The starting design is a 93-residue minibinder set against an alpha/beta hydrolase from Pseudomonadota, of which the sequence shown may be a single domain. All structures and changes in binding described here come from computational prediction, and none from laboratory measurement.

Target sequence: MGQSDVPKSYRATDVAPLLFKLTQQFSGGRQFDLVSHDIGNWNTYPLVVQHPEAIRRVVFMEAPIPDEEIYSFPAFTPQGESLVWHFSFFAADGKLAETLISGKERFFFEHFIKEHATNKSAFTSELLDMYAKSYAKPHSLNAAFEYYRVLNQDVQDNKALGQTKITIPELAIGGGGHGGMGQFQIDQMRRFATNVTGEVLPGCGHWLPEECPGPLNRALIDFLETP

Starting binder sequence: MSGLDIIRDDRGRLRLLSPDEVLAFPASTSDESLRAIIEAFAEYVAVELSDERVDELVERARELIADGYDSLVLRREDDDVVVSGIDFDESAS

This is the structural model for those sequences.
Amino acid sequence: MGQSDVPKSYRATDVAPLLFKLTQQFSGGRQFDLVSHDIGNWNTYPLVVQHPEAIRRVVFMEAPIPDEEIYSFPAFTPQGESLVWHFSFFAADGKLAETLISGKERFFFEHFIKEHATNKSAFTSELLDMYAKSYAKPHSLNAAFEYYRVLNQDVQDNKALGQTKITIPELAIGGGGHGGMGQFQIDQMRRFATNVTGEVLPGCGHWLPEECPGPLNRALIDFLETP
Amino acid sequence: MSGLDIIRDDRGRLRLLSPDEVLAFPASTSDESLRAIIEAFAEYVAVELSDERVDELVERARELIADGYDSLVLRREDDDVVVSGIDFDESAS
């Protein structure tokens, strides 16, 4: 049993091959499209670099690819709460975030979500209750936060991956309002890719599907449905 | 709650609902295809399944498909995998 007890790795270069193997069960050997949001970007980036021939088009939304720039993000701002202070909190050893958030998911995630939103009314009580129930499932907090605990390794891995630029068609989307990454999403992706279409969605924060479903769906359809 | 990945091709789709949960629209419902999906998902979530347990999950997936579900939810629960069904219209955009 010891030899079969390999611990789960959250390192994106370890997760991406497993995710790719899973995607191959659905593609039948044909190219497929990827649409990625937030920390999904962290696994999607190495997946695309490792398997560009399998992917027709890729969309990256609303999270930086882990690289040296993340170390320059402000932990404290004159305007109040930093939009990225959670990087340090979630990454803290000893399951600190899980321990403090468990049993308080509804309170914590309502605050967290709304601090990253322009259109806060998109987050009804019913929707927030649903998210809190999802995070309260066994292992859900730990799985989410373990990705933050390996960010330093991902930064180093992505230096190596970045020697090969993504050349497949890419759409980079940032939210233009409070909470969104805006133009930064596009500018960063152009350092990793040579074929980037960029969109900044005005009046939208970080949570593009909830805050701006119409404009987001239009952008996705235009990019993915064009021959 | 933002690791949503949508993978599109002619008929098959995969959506990550959370790090431990995927929504799958299989392109093929053969036992071979369903087994491959379950084994790849178990590897992705770092769960070791016996061949017997995989057989049980394939049988469960086929029951759900026979009951009219056009998509499957695969989720890690502790050291196991569970399969449940969601109709496309219930999966929420």

The binder's first strand runs alongside a target strand, with backbone hydrogen bonds from binder Ile6 and Arg8 to target Val35 and Asp33, respectively. The binder's first helix lies against the target helix bearing Leu18, Leu22 and Phe26, and binder Tyr44 rests on target Val15, Leu18 and Leu19. Each mutant is made from, and compared with, the parent sequence, meaning the best design up to that point.

## Mutant 1: position 5

With p.Asp5Glu, the binder is predicted to bind more tightly. Asp5, in the first strand, hydrogen-bonds to target Ser36, whereas Glu5 pairs through its backbone with target Val35, originally the partner of binder Ile6. This suggests that the strand slips by one residue into a more favorable register. The mutant becomes the parent sequence.

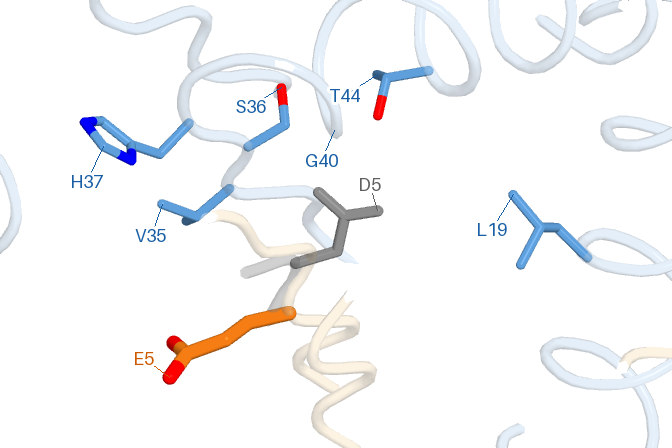
p.Asp5Glu near target Val35, Ser36 and His37, with the old side chain in gray, the new one in orange and target residues in blue. Only one of the repeated predictions is pictured each time, with dashes for its possible hydrogen bonds; only those that persist from model to model count as bonds in the text.

## Mutant 2: positions 13, 14 and 44

The predicted effect of p.Arg13Tyr + p.Leu14Tyr + p.Tyr44His is strongly negative. In the second strand, Tyr13 finds no stable partner, while Tyr14 keeps the leucine's contact with target Phe26. On the helix, His44 retains target Leu18 and Leu22 but loses Val15 and Leu19. A smaller, more polar ring may cover this hydrophobic patch poorly, although the three substitutions cannot be separated here.

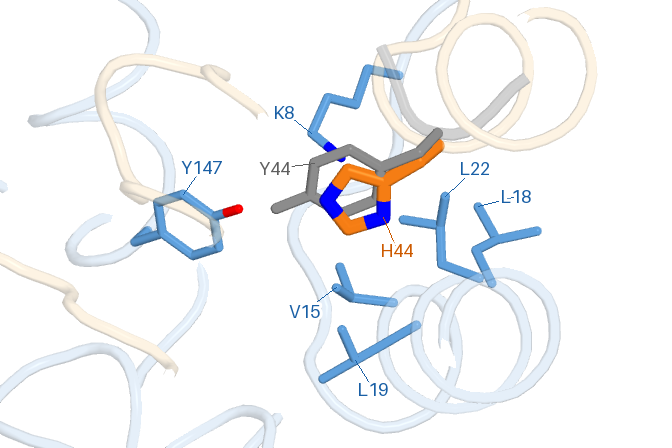
p.Tyr44His among target Lys8, Val15, Leu18, Leu19 and Leu22.

## Mutant 3: position 33

The p.Ser33His mutant is predicted to bind more weakly. Both serine and histidine at this helical position only graze target Gln25, and binder Arg76 gains a hydrogen bond to target His139. These contacts do not explain the decline.

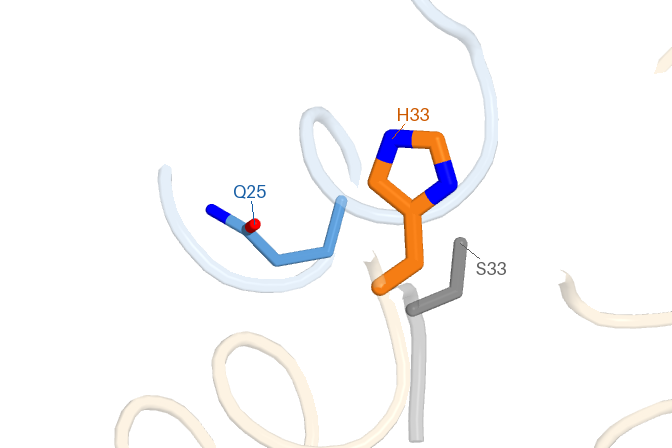
p.Ser33His beside target Gln25.

## Mutant 4: position 5

For p.Glu5Ala, the predicted effect is negative. The backbone bond to target Val35 fades to a marginal contact, and binder Arg8 regains its original salt bridge with target Asp33. Alanine has the same backbone groups as glutamate, so the glutamate side chain probably acts indirectly, favoring a strand alignment that neither alanine nor aspartate holds.

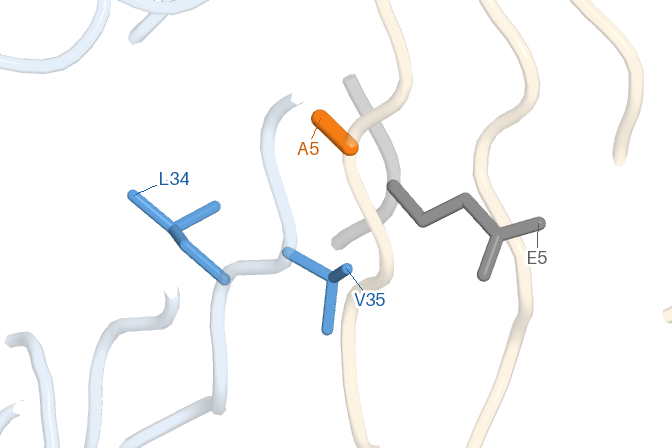
p.Glu5Ala next to target Leu34 and Val35.

## Mutant 5: positions 4, 7 and 44

Carrying p.Leu4Ala + p.Ile7Met + p.Tyr44His, the binder is predicted to bind far more weakly, and it cannot be placed reliably on the target. In the parent sequence, Leu4 contacts target Leu19, Leu34 and Ser36, Ile7 pairs with the backbone of target Asp33, and Tyr44 covers the hydrophobic helical patch. Disturbing strand and helix together may remove too much support. His44 again appears in a much poorer mutant, but again not alone.

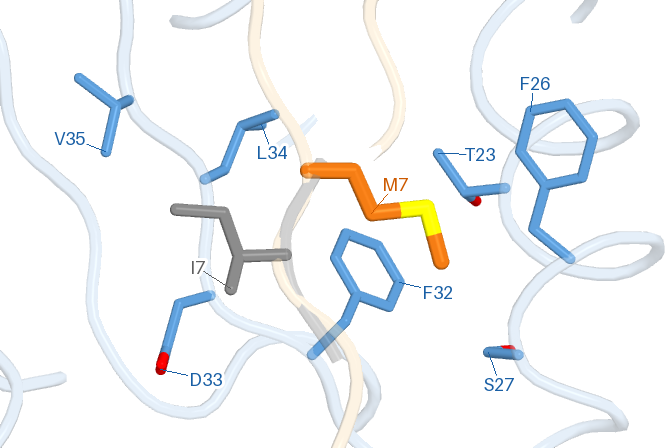
The p.Ile7Met site, with target Phe32, Asp33, Leu34 and Val35.

## Mutant 6: position 37

The substitution p.Ile37Gln has a large negative predicted effect. The glutamine keeps this helical position's contact with target Gln25 and also reaches Phe26, while binder Pro26 loses its own contact with that ring. A polar amide is plausibly a poor replacement for a branched hydrocarbon beside an aromatic side chain, even when it touches more of the target.

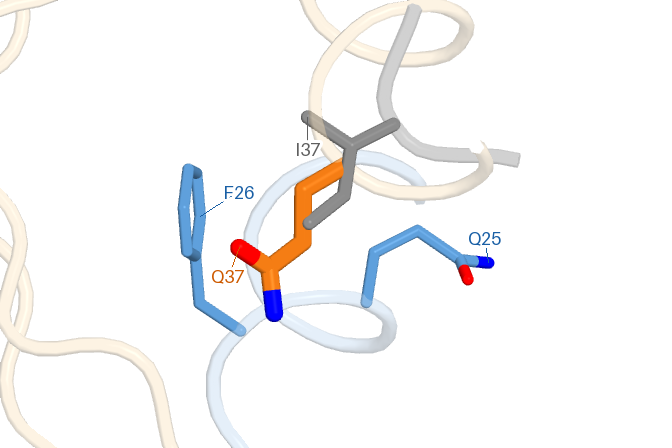
p.Ile37Gln facing target Gln25 and Phe26.

## Mutant 7: position 21

With p.Glu21Asp, the predicted effect is neutral. Glu21, in the third strand, leans against target His139, and the shorter aspartate hydrogen-bonds to it. Either acid seems to suit this polar neighbor, and the parent sequence is retained.

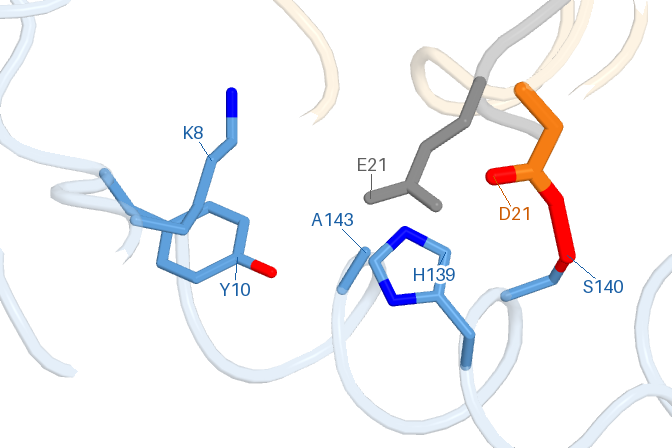
p.Glu21Asp near target His139, Ser140 and Ala143.

## Mutant 8: position 21

The p.Glu21Tyr mutant is predicted to bind much more weakly. The tyrosine gives up target His139 and lies against Ala143 instead. Since both acids are accommodated, the likely cost is the loss of a carboxylate near the histidine, the bulk of the ring, or both.

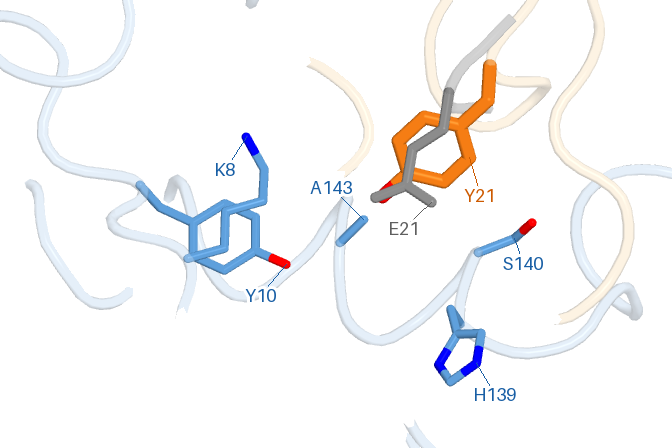
p.Glu21Tyr near target His139, Ser140 and Ala143.

## Mutant 9: position 14

The predicted effect of p.Leu14Met is positive. Leu14 touches only target Phe26, whereas methionine spans both Phe26 and Leu22. Its longer, flexible chain appears to fill the space against the target helix while remaining nonpolar. Binder Ser2 and Arg76 also gain contacts, with target Asp38 and His139, respectively. Met14 joins Glu5 in the parent sequence.

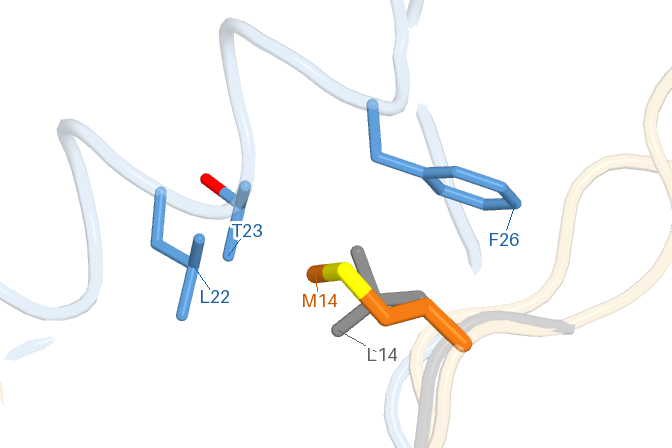
p.Leu14Met against target Leu22, Thr23 and Phe26.

## Mutant 10: positions 6, 13 and 36

With p.Ile6Val + p.Arg13Thr + p.Ala36Gly, the binder is predicted to bind more tightly. Val6 preserves the isoleucine's contacts with target Thr23, Phe26, Phe32 and Leu34, and Thr13, like the arginine, only brushes Phe26. Gly36 largely gives up target Gln25, while nearby binder Ala40 gains target Lys21. Smaller side chains may let the surfaces settle together, but no single substitution can be credited. All three are carried forward.

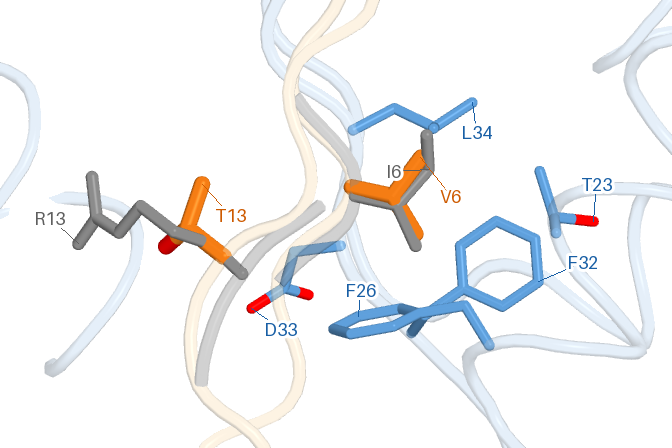
p.Ile6Val + p.Arg13Thr, with target Thr23, Phe26, Phe32 and Leu34.

## Mutant 11: position 1

The p.Met1Gly mutant is predicted to bind about as tightly as the parent sequence, which is kept. Glycine loses the contact with target Tyr131 but maintains the backbone hydrogen bond to target His37. The terminal side chain therefore seems dispensable.

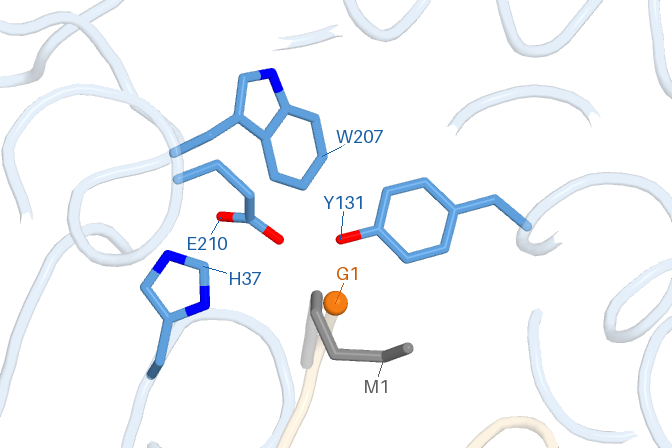
p.Met1Gly near target His37 and Tyr131.

## Mutant 12: positions 4, 19 and 44

Together, p.Leu4Met + p.Pro19Met + p.Tyr44Phe have a neutral predicted effect and are not adopted. Met4 keeps target Leu19 and Leu34 but loses Ser36. In a loop, Met19 retains target Tyr135 and Ala144, trading Ala143 and Tyr147 for Ile39. Phe44 reproduces the tyrosine's contacts, including the backbone bond to target Lys8, which suggests that the ring matters more than the hydroxyl.

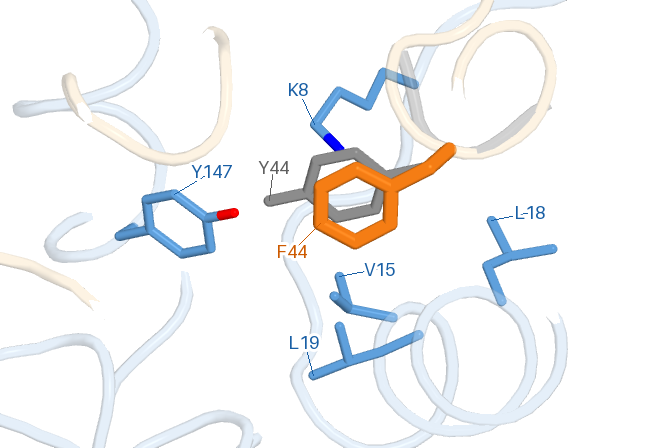
p.Tyr44Phe among target Lys8, Val15, Leu18 and Leu19.

## Mutant 13: position 46

Predicted binding is essentially unchanged by p.Ala46Gly. This loop position loosens its contact with target Lys8, while binder Glu48 and Asp79 pick up contacts around target Ser4. The changes may offset one another, and Ala46 stays.

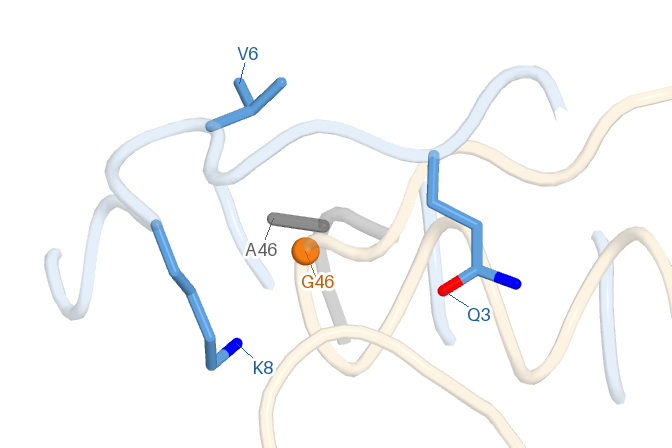
p.Ala46Gly near target Gln3, Val6 and Lys8.

## Mutant 14: positions 40, 42 and 47

The combination p.Ala40Met + p.Ala42Gln + p.Val47Tyr is predicted to bind more weakly. Met40 adds target Gln25 to the alanine's contacts with Lys21 and Leu22, position 42 still has no lasting partner, and Tyr47 newly reaches target Gln3, Ser4 and Asp5. However, binder Tyr44 loses target Val15 and Leu18, so the added bulk may shift the helix off its hydrophobic seat.

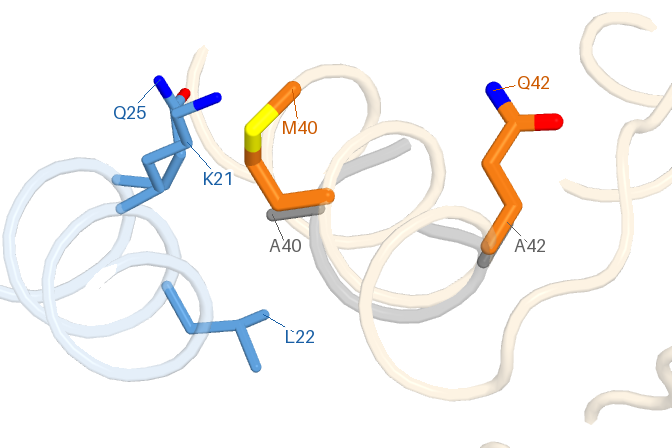
p.Ala40Met + p.Ala42Gln, with target Lys21, Leu22 and Gln25.

## Mutant 15: position 40

On its own, p.Ala40Met also has a negative predicted effect. Methionine again reaches target Gln25, but binder Ile37 loses target Phe26 and binder Glu77 loses its salt bridge with target Lys137. This substitution could thus account for the preceding decline, probably because the two helices leave little room here.

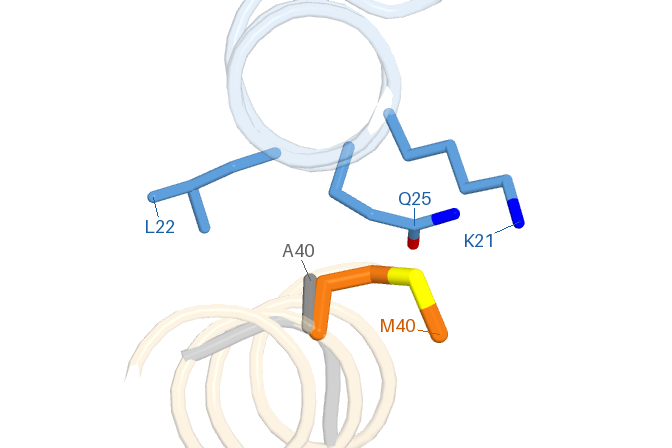
p.Ala40Met facing target Lys21, Leu22 and Gln25.

## Mutant 16: position 4

For p.Leu4Trp, the predicted effect is neutral. The binder nevertheless shifts: tryptophan leaves the leucine's site for target Val35, His37, Met61 and Pro209, and its backbone pairs with His37. Binder Gly3 and Glu5 lose their backbone bonds, while binder Met1 gains target Phe90 and Phe109. One arrangement apparently replaces another of similar quality, and Leu4 is retained.

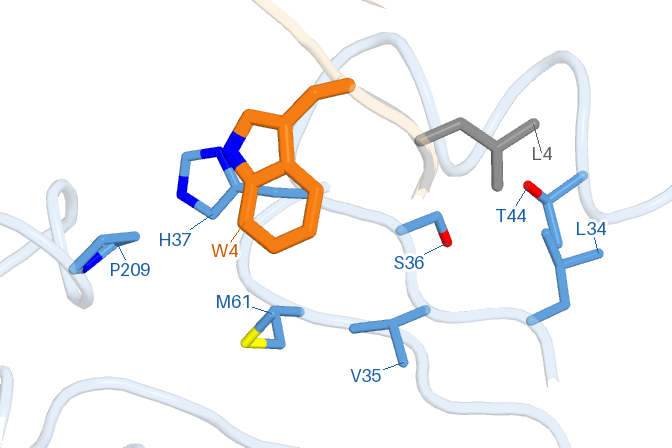
p.Leu4Trp with target Leu34, Val35, His37, Met61 and Pro209.

## The resulting interface

The best design is mutant 10, which differs from the start by p.Asp5Glu + p.Ile6Val + p.Arg13Thr + p.Leu14Met + p.Ala36Gly. It is predicted to bind far more tightly than the starting design, with a confidently modelled interface.

Final binder sequence: MSGLEVIRDDRGTMRLLSPDEVLAFPASTSDESLRGIIEAFAEYVAVELSDERVDELVERARELIADGYDSLVLRREDDDVVVSGIDFDESAS

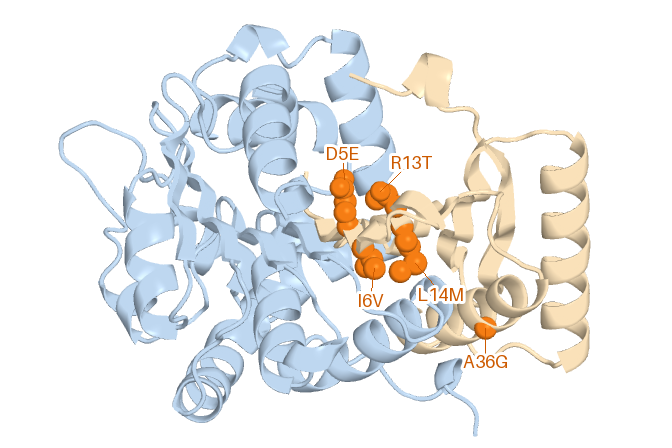
The whole final complex, with the target in pale blue, the binder in pale orange and side chains that differ from the start as orange spheres.

The predictions favor a binder that extends the target's sheet and covers the neighboring helix. Binder positions 3, 5 and 7 pair through their backbones with target His37, Val35 and Asp33, with glutamate preferred at position 5. Between them, nonpolar side chains at positions 4 and 6 rest on target Leu34 and its neighbors. Target Leu22 and Phe26 are best served by methionine at binder position 14 and a hydrophobic residue such as isoleucine at 37, and target Val15, Leu18 and Leu19 by tyrosine or phenylalanine at binder position 44. Binder position 40 should stay small, and position 21 acidic beside target His139.

The predictions disfavor alanine at binder position 5, tyrosine at 21, histidine at 33, glutamine at 37 and methionine at 40. Histidine at 44 is suspect, though never tested alone. Added contacts are no guarantee of tighter predicted binding, particularly when they introduce polarity at the hydrophobic helical face or displace existing packing.